# Edits to an antibody Fv against a Burkholderiaceae transcriptional regulator

The target was a transcriptional regulator from Burkholderiaceae, possibly a single domain of it.

Target sequence: MRSDSTRFRIDPTPRRADGEYMAHARISANRADGSEYDVHMSGDLAGFELREDAIDYAKGWAQQWLHARFG

Starting Fv, numbered sequentially along each chain: VH: EVQLVQSGAEVKKPGASVKVSCKASGYTFTEYQIHWVRQAPGQGLEWIGYIRPKRGRATYARKFQGRVTMTADTSTSTVYMELSSLRSEDTAVYYCARQGYSSRYPLDYWGQGTLVTVSS VL: DVQVTQSPSSLSASVGDRVTITCRSSQSLSFSYSKNALSWYLHKPGKAPQLLIYEASNRASGVPDRFSGSGSGTDFTLTISSLQPEDFATYYCQQSLLFPLTFGQGTKVEIK

All structures and effects on binding described here came from calculation rather than experiment.

## Heavy CDR2, light CDR3 and neighboring loops

Round 1 changed R to H at heavy position 52 and F to R at light position 99. In the starting design, the first baseline, heavy R52 formed a salt bridge with target E20 and lay against G47, F48 and E49. Light F99 contacted target A46, F48 and Y57. Predicted affinity was far lower, and the variant could not be placed reliably. Loss of either the salt bridge or the aromatic packing could have been responsible.

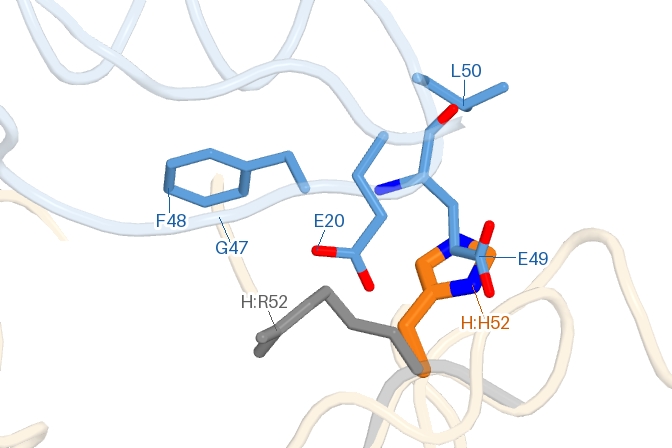
R to H at heavy position 52, overlaid on the baseline pose, with the old side chain gray, the new one orange and target E20, G47, F48 and E49 blue. In every panel, a dashed line is a polar contact in that particular model; the text follows the consensus of the predictions, so the two can differ.

Round 2 changed F to I at light position 99, whose backbone had hydrogen-bonded to target Y57 while its ring lay on the nonpolar patch there. The variant ranked far below the baseline and had no dependable pose. Since isoleucine is also hydrophobic, the patch probably needed the size or flat shape of the ring.

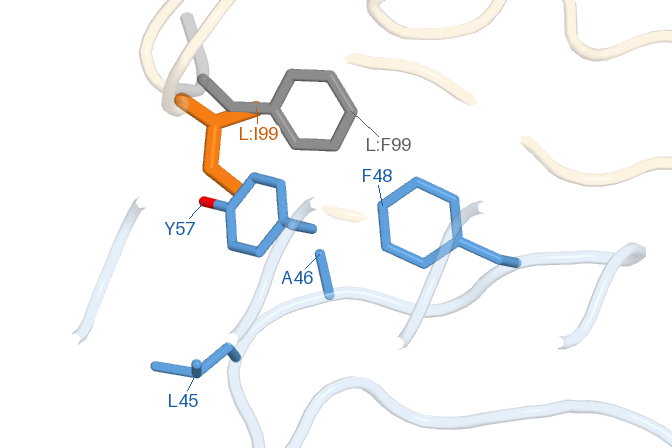
F to I at light position 99, beside target L45, A46, F48 and Y57.

Round 3 made three heavy-chain edits: R to K at position 57, Q to P at position 99 and P to S at position 106. Heavy R57 had formed salt bridges with target D18 and E20, heavy Q99 had grazed target D53, and heavy P106 had no persistent contact. The calculation strongly disfavored the combination and left its pose uncertain. Lysine preserved the charge, so adding one proline and removing another may have mattered more, by reshaping heavy CDR3.

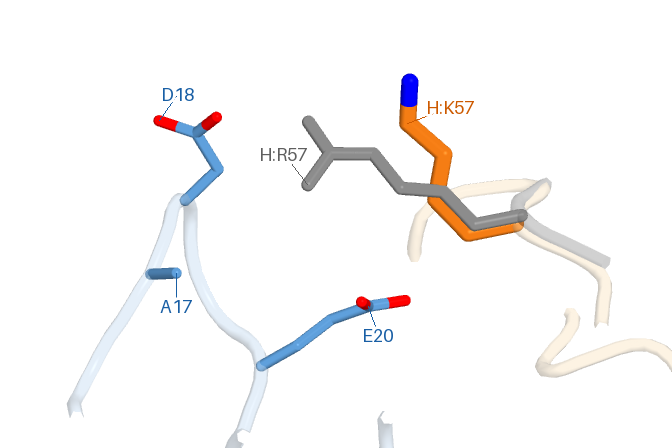
R to K at heavy position 57, overlaid on the baseline pose near target A17, D18 and E20.

Round 4 changed K to H at heavy position 54, where the backbone had hydrogen-bonded to target E49. This variant was expected to be a weaker binder, and its contacts could not be assigned. Histidine offers the same backbone but is mostly neutral, so the loss of positive charge near an acidic surface was a plausible cause.

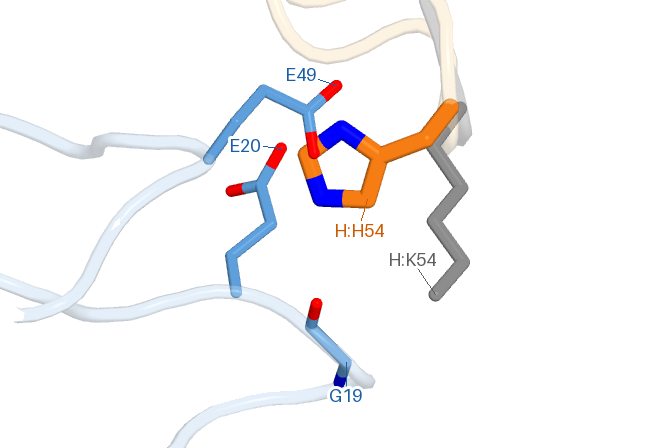
K to H at heavy position 54, overlaid on the baseline pose near target G19, E20 and E49.

Round 5 combined R to Q at heavy position 52, P to A at heavy position 53 and F to N at light position 99. The old residues had, respectively, paired with target E20, rested against target E49 and covered the patch around target Y57. The design ranked far lower, with no reliable pose. Losing the light-chain ring may have sufficed, although a charge and a loop-stiffening proline went with it.

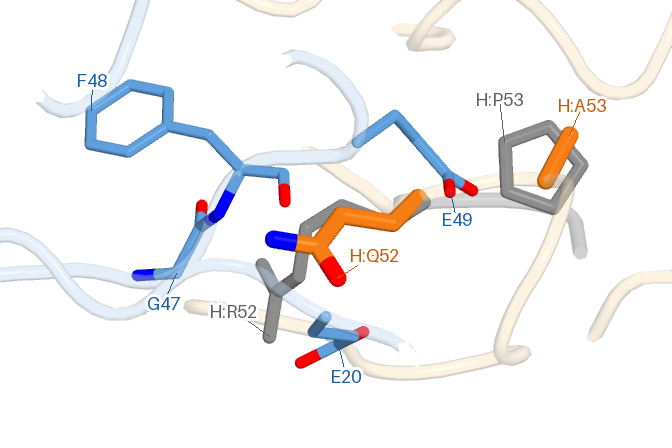
R to Q at heavy position 52 and P to A at heavy position 53, overlaid on the baseline pose near target E20, G47, F48 and E49.

## Heavy CDR3 and the surrounding loops

Round 6 changed Y to R at heavy position 105, which had lain against target F48. Predicted affinity was higher, and the variant became the baseline. Heavy R105 made no persistent contact, but heavy Y101 gained packing against target L50. The benefit therefore seemed indirect, perhaps from a resettled loop or longer-range attraction to the acidic target surface.

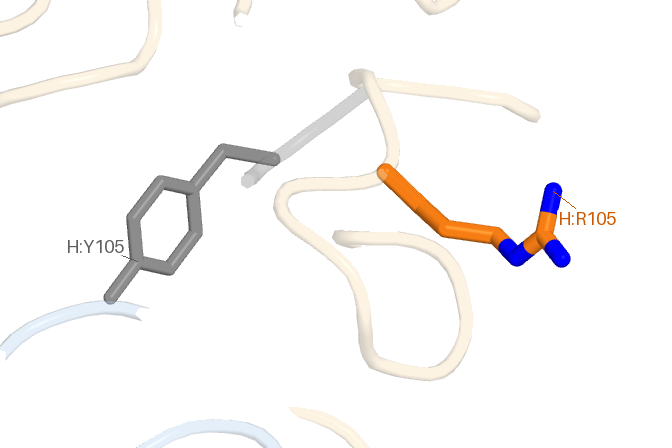
Y to R at heavy position 105, with the earlier binder overlaid on the new pose and no target residue near enough to draw.

Round 7 changed K to N at heavy position 54 and S to F at heavy position 102. The lysine had bonded through its backbone to target E49, and the serine had only brushed target D53. The pair was far inferior by the score and gave no trustworthy pose. As in round 4, a positive charge was lost, and a bulky ring may also have crowded target D53.

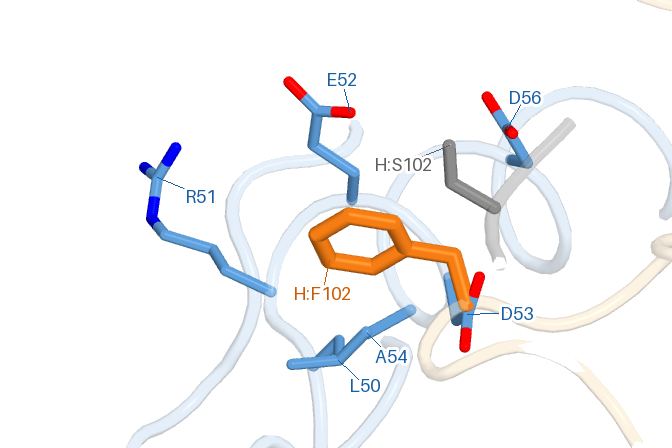
S to F at heavy position 102, overlaid on the baseline pose near target L50, E52, D53 and D56.

Round 8 combined E to N at heavy position 31, R to K at heavy position 52 and F to I at light position 99. Heavy E31 had marginal contact with target E49, heavy R52 paired with target E20, and light F99 covered target A46, F48 and Y57. The variant was expected to be a much weaker binder and could not be positioned with confidence. The isoleucine, already strongly disfavored alone, was the likeliest cause.

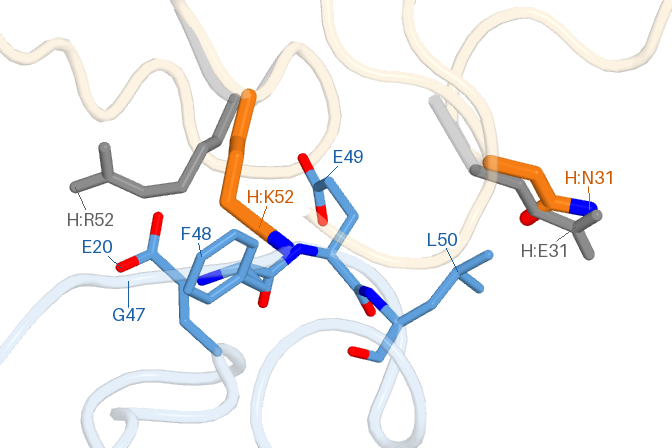
R to K at heavy position 52 and E to N at heavy position 31, overlaid on the baseline pose near target E20, F48 and E49.

## Light CDR1 and the target helix

Round 9 changed S to G at light position 28 and A to K at light position 37. The serine backbone had hydrogen-bonded to target Q64, whereas the alanine had no stable contact. The calculation favored the pair, and both edits entered the baseline.

Light G28 lost the hydrogen bond, and light K37 only skimmed target D56. Elsewhere, heavy Y101 gained contact with target E49, heavy S103 bonded to target D53, and light F31 met target K59, while heavy R52 lost packing against target E20 and G47. Added flexibility or positive charge may have reseated the loops along the helix, but the two effects were not separated.

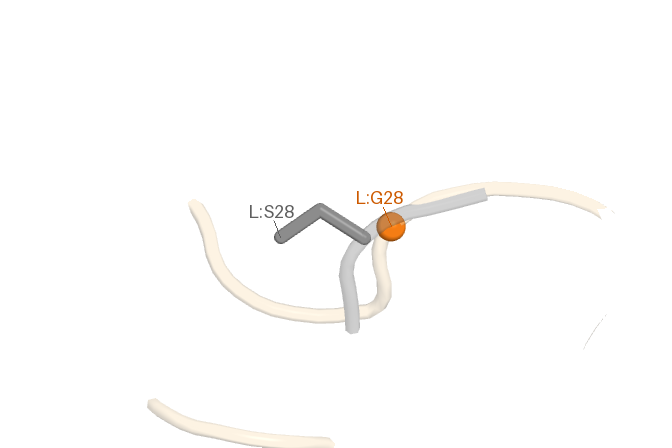
S to G at light position 28, with the earlier binder overlaid on the new pose and no target residue within drawing range.

Round 10 changed S to T at heavy position 102 and S to E at light position 32. Heavy S102 now hydrogen-bonded to target D53, and light S32 bonded to target K59 and, through its backbone, to D56. Predicted affinity was essentially unchanged, so the baseline stood. The threonine kept its bond, and the glutamate kept the backbone bond while forming a salt bridge with target K59. The cost of placing an acid near target D56 may have offset that bridge.

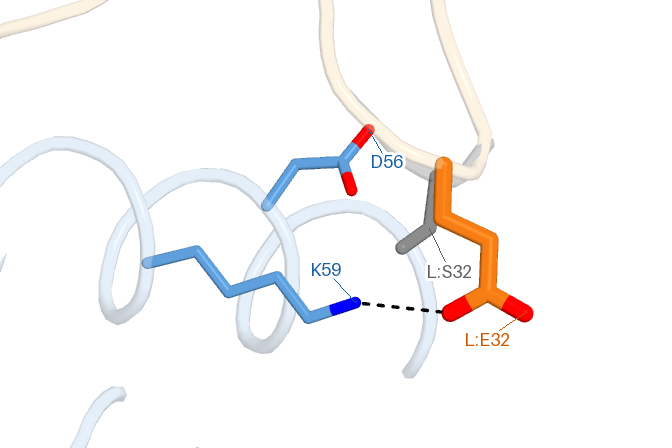
S to E at light position 32, beside target D56 and K59.

Round 11 made three light-chain edits: G to S at position 28, F to L at position 31 and K to N at position 35. Only light F31 had steadily touched the target, at D56, K59, G60 and Q63. The variant ranked higher and became the baseline, restoring the original serine. Light L31 contacted only target D56, and neither light S28 nor N35 made a lasting contact. The contacts did not explain the gain, and no single edit could be credited.

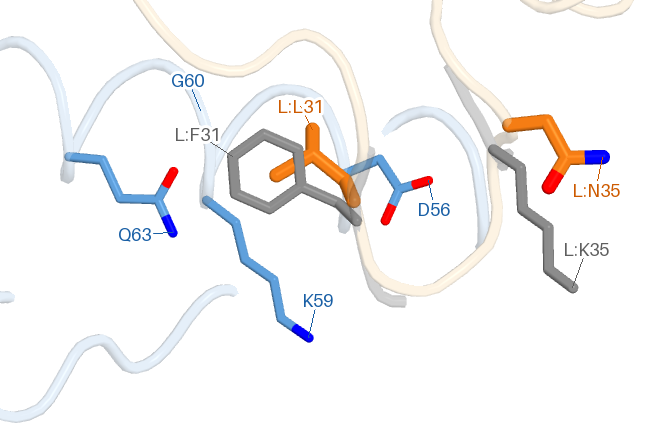
F to L at light position 31 and K to N at light position 35, with target D56, K59, G60 and Q63.

## Heavy and light contacts across the target strands and helix

Round 12 changed R to K at heavy position 57, which by then formed a salt bridge with target E20 alone. The variant ranked about level with the baseline and was not kept. Lysine preserved the bridge, suggesting that either cation served here. This also pointed toward the proline edits in round 3, although that baseline differed.

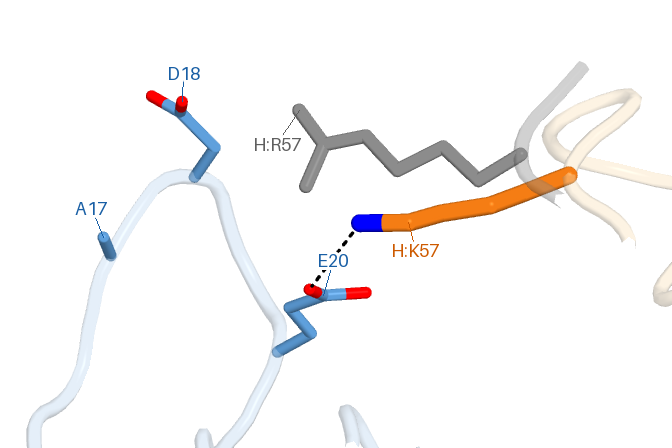
R to K at heavy position 57, beside target A17, D18 and E20.

Round 13 combined R to N at heavy position 104, Y to H at light position 33 and L to M at light position 98. Heavy R104 had formed salt bridges with target E52 and D53. Light Y33 had lain against target E52, I55 and D56, and light L98 against target Y57, G60, W61 and Q64. Predicted affinity was far lower.

The pose shifted, leaving heavy N104 and light H33 without stable contacts and light M98 with only target Y57 and W61. Heavy S103 also lost its hold on target D53. Altering several helix contacts together probably loosened the whole arrangement, with each edit's share unknown.

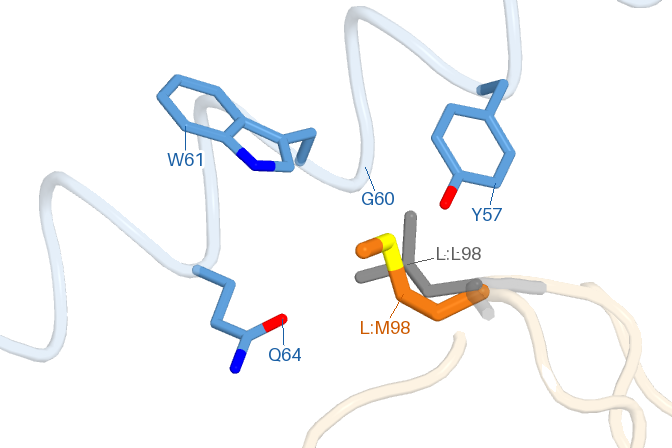
L to M at light position 98, beside target Y57, G60, W61 and Q64.

Round 14 changed L to H at light position 31, which had rested against target D56. The variant was inferior by the score. Yet histidine hydrogen-bonded to the side chain and backbone of target D56 and touched G60 and Q63, while heavy R52 regained packing against target G47. These contacts did not account for the decline, though removing water from a polar ring may have cost more than the bonds returned.

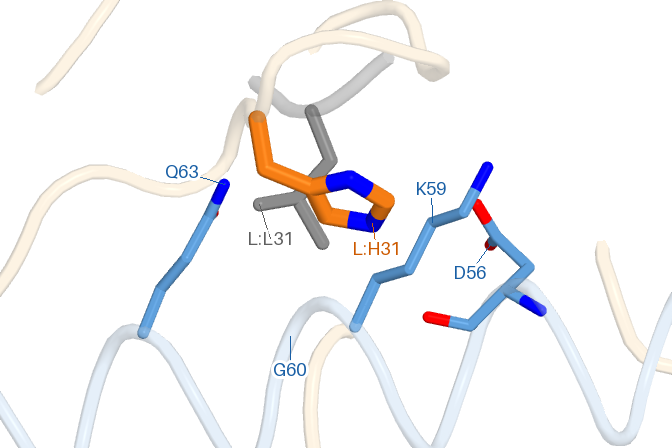
L to H at light position 31, with the earlier binder overlaid on the new pose near target D56, K59, G60 and Q63.

Round 15 changed L to N at light position 97, which had only glancing contact with target Y57. The calculation strongly disfavored the edit. Asparagine made the same marginal contact, and heavy Y50 and R52 even gained interactions with target G47, so the contacts offered no explanation. The leucine may instead have supported the shape of light CDR3.

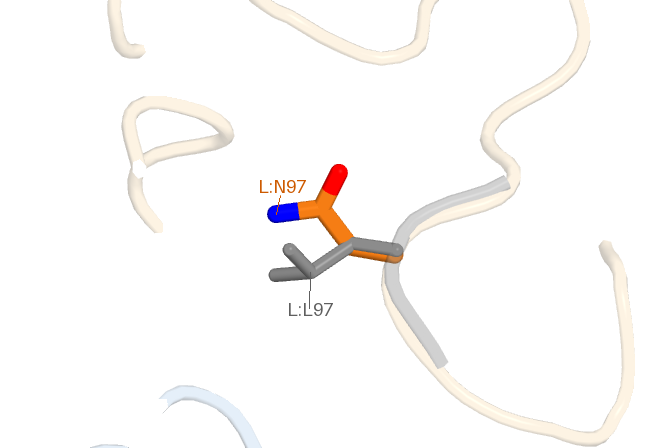
L to N at light position 97, with no target residue close enough to show.

Round 16 changed R to K at heavy position 52. The arginine had formed salt bridges with target E20 and E49, bonded to the G47 backbone and lain against F48 and E49. Predicted affinity was about the same, and the baseline was retained. Lysine packed against target E20 and kept both that bridge and the G47 bond, suggesting that these mattered more than the contacts it lost.

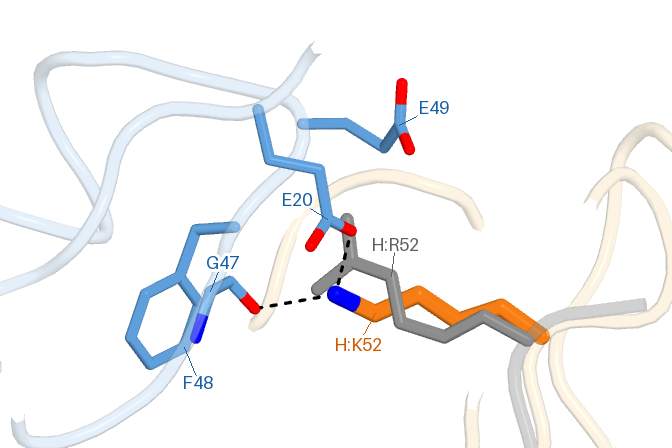
R to K at heavy position 52, beside target E20, G47, F48 and E49.

Round 17 changed R to Y at heavy position 52, the partner of target E20 and E49, and L to Y at light position 31, which touched target D56. The design ranked far lower and adopted a different pose. Heavy Y52 lay against target F48, D53 and Y57 and bonded to the Y57 backbone, while light Y31 scarcely reached target R15. Lost charge pairing, added bulk at the helix, or both may have displaced the binder.

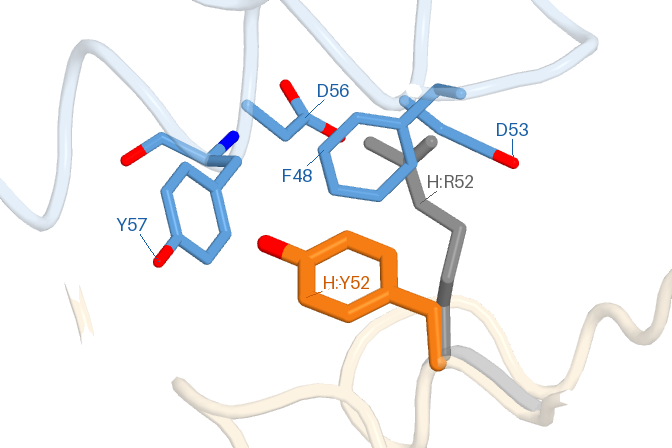
R to Y at heavy position 52, with the earlier binder overlaid on the new pose near target F48, D53, D56 and Y57.

## The whole interface

The best design was the baseline from round 11. It carried Y to R at heavy position 105 and, in the light chain, F to L at position 31, K to N at position 35 and A to K at position 37. It ranked far higher than the start, and its interface was predicted with moderate confidence.

Final Fv: VH: EVQLVQSGAEVKKPGASVKVSCKASGYTFTEYQIHWVRQAPGQGLEWIGYIRPKRGRATYARKFQGRVTMTADTSTSTVYMELSSLRSEDTAVYYCARQGYSSRRPLDYWGQGTLVTVSS VL: DVQVTQSPSSLSASVGDRVTITCRSSQSLSLSYSNNKLSWYLHKPGKAPQLLIYEASNRASGVPDRFSGSGSGTDFTLTISSLQPEDFATYYCQQSLLFPLTFGQGTKVEIK

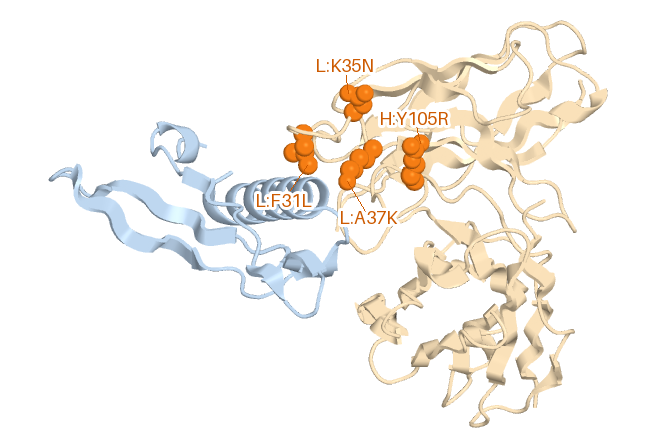
The final complex, with the target pale blue, the binder pale orange and the side chains that differ from the start as orange spheres.

The predictions favored a binder that met this target's acidic residues with positive charge. Heavy positions 52 and 57 paired with target E20, and each accepted arginine or lysine. Heavy R104 bridged target E52 and D53, while lysine at heavy 54 and arginine at heavy 105 were preferred without forming salt bridges. Small hydroxyl side chains at heavy 102 and 103 bonded to target D53.

In the light chain, the predictions favored phenylalanine at position 99 against target A46 and Y57, and leucine at position 97, possibly as loop support. Light L98 and Y33 packed along the target helix, and the backbone of light positions 32 to 34 held target D56, beside which light position 31 fared better with leucine than histidine.

The single edits to avoid, by these calculations, were isoleucine at light 99, asparagine at light 97 and histidine at light 31 or heavy 54. Uncharged residues at heavy 52 or 104, a bulky ring at heavy 102 and altered prolines in heavy CDR3 also appeared in strongly disfavored designs, though only alongside other edits. Extra contacts alone were a poor guide to higher predicted affinity.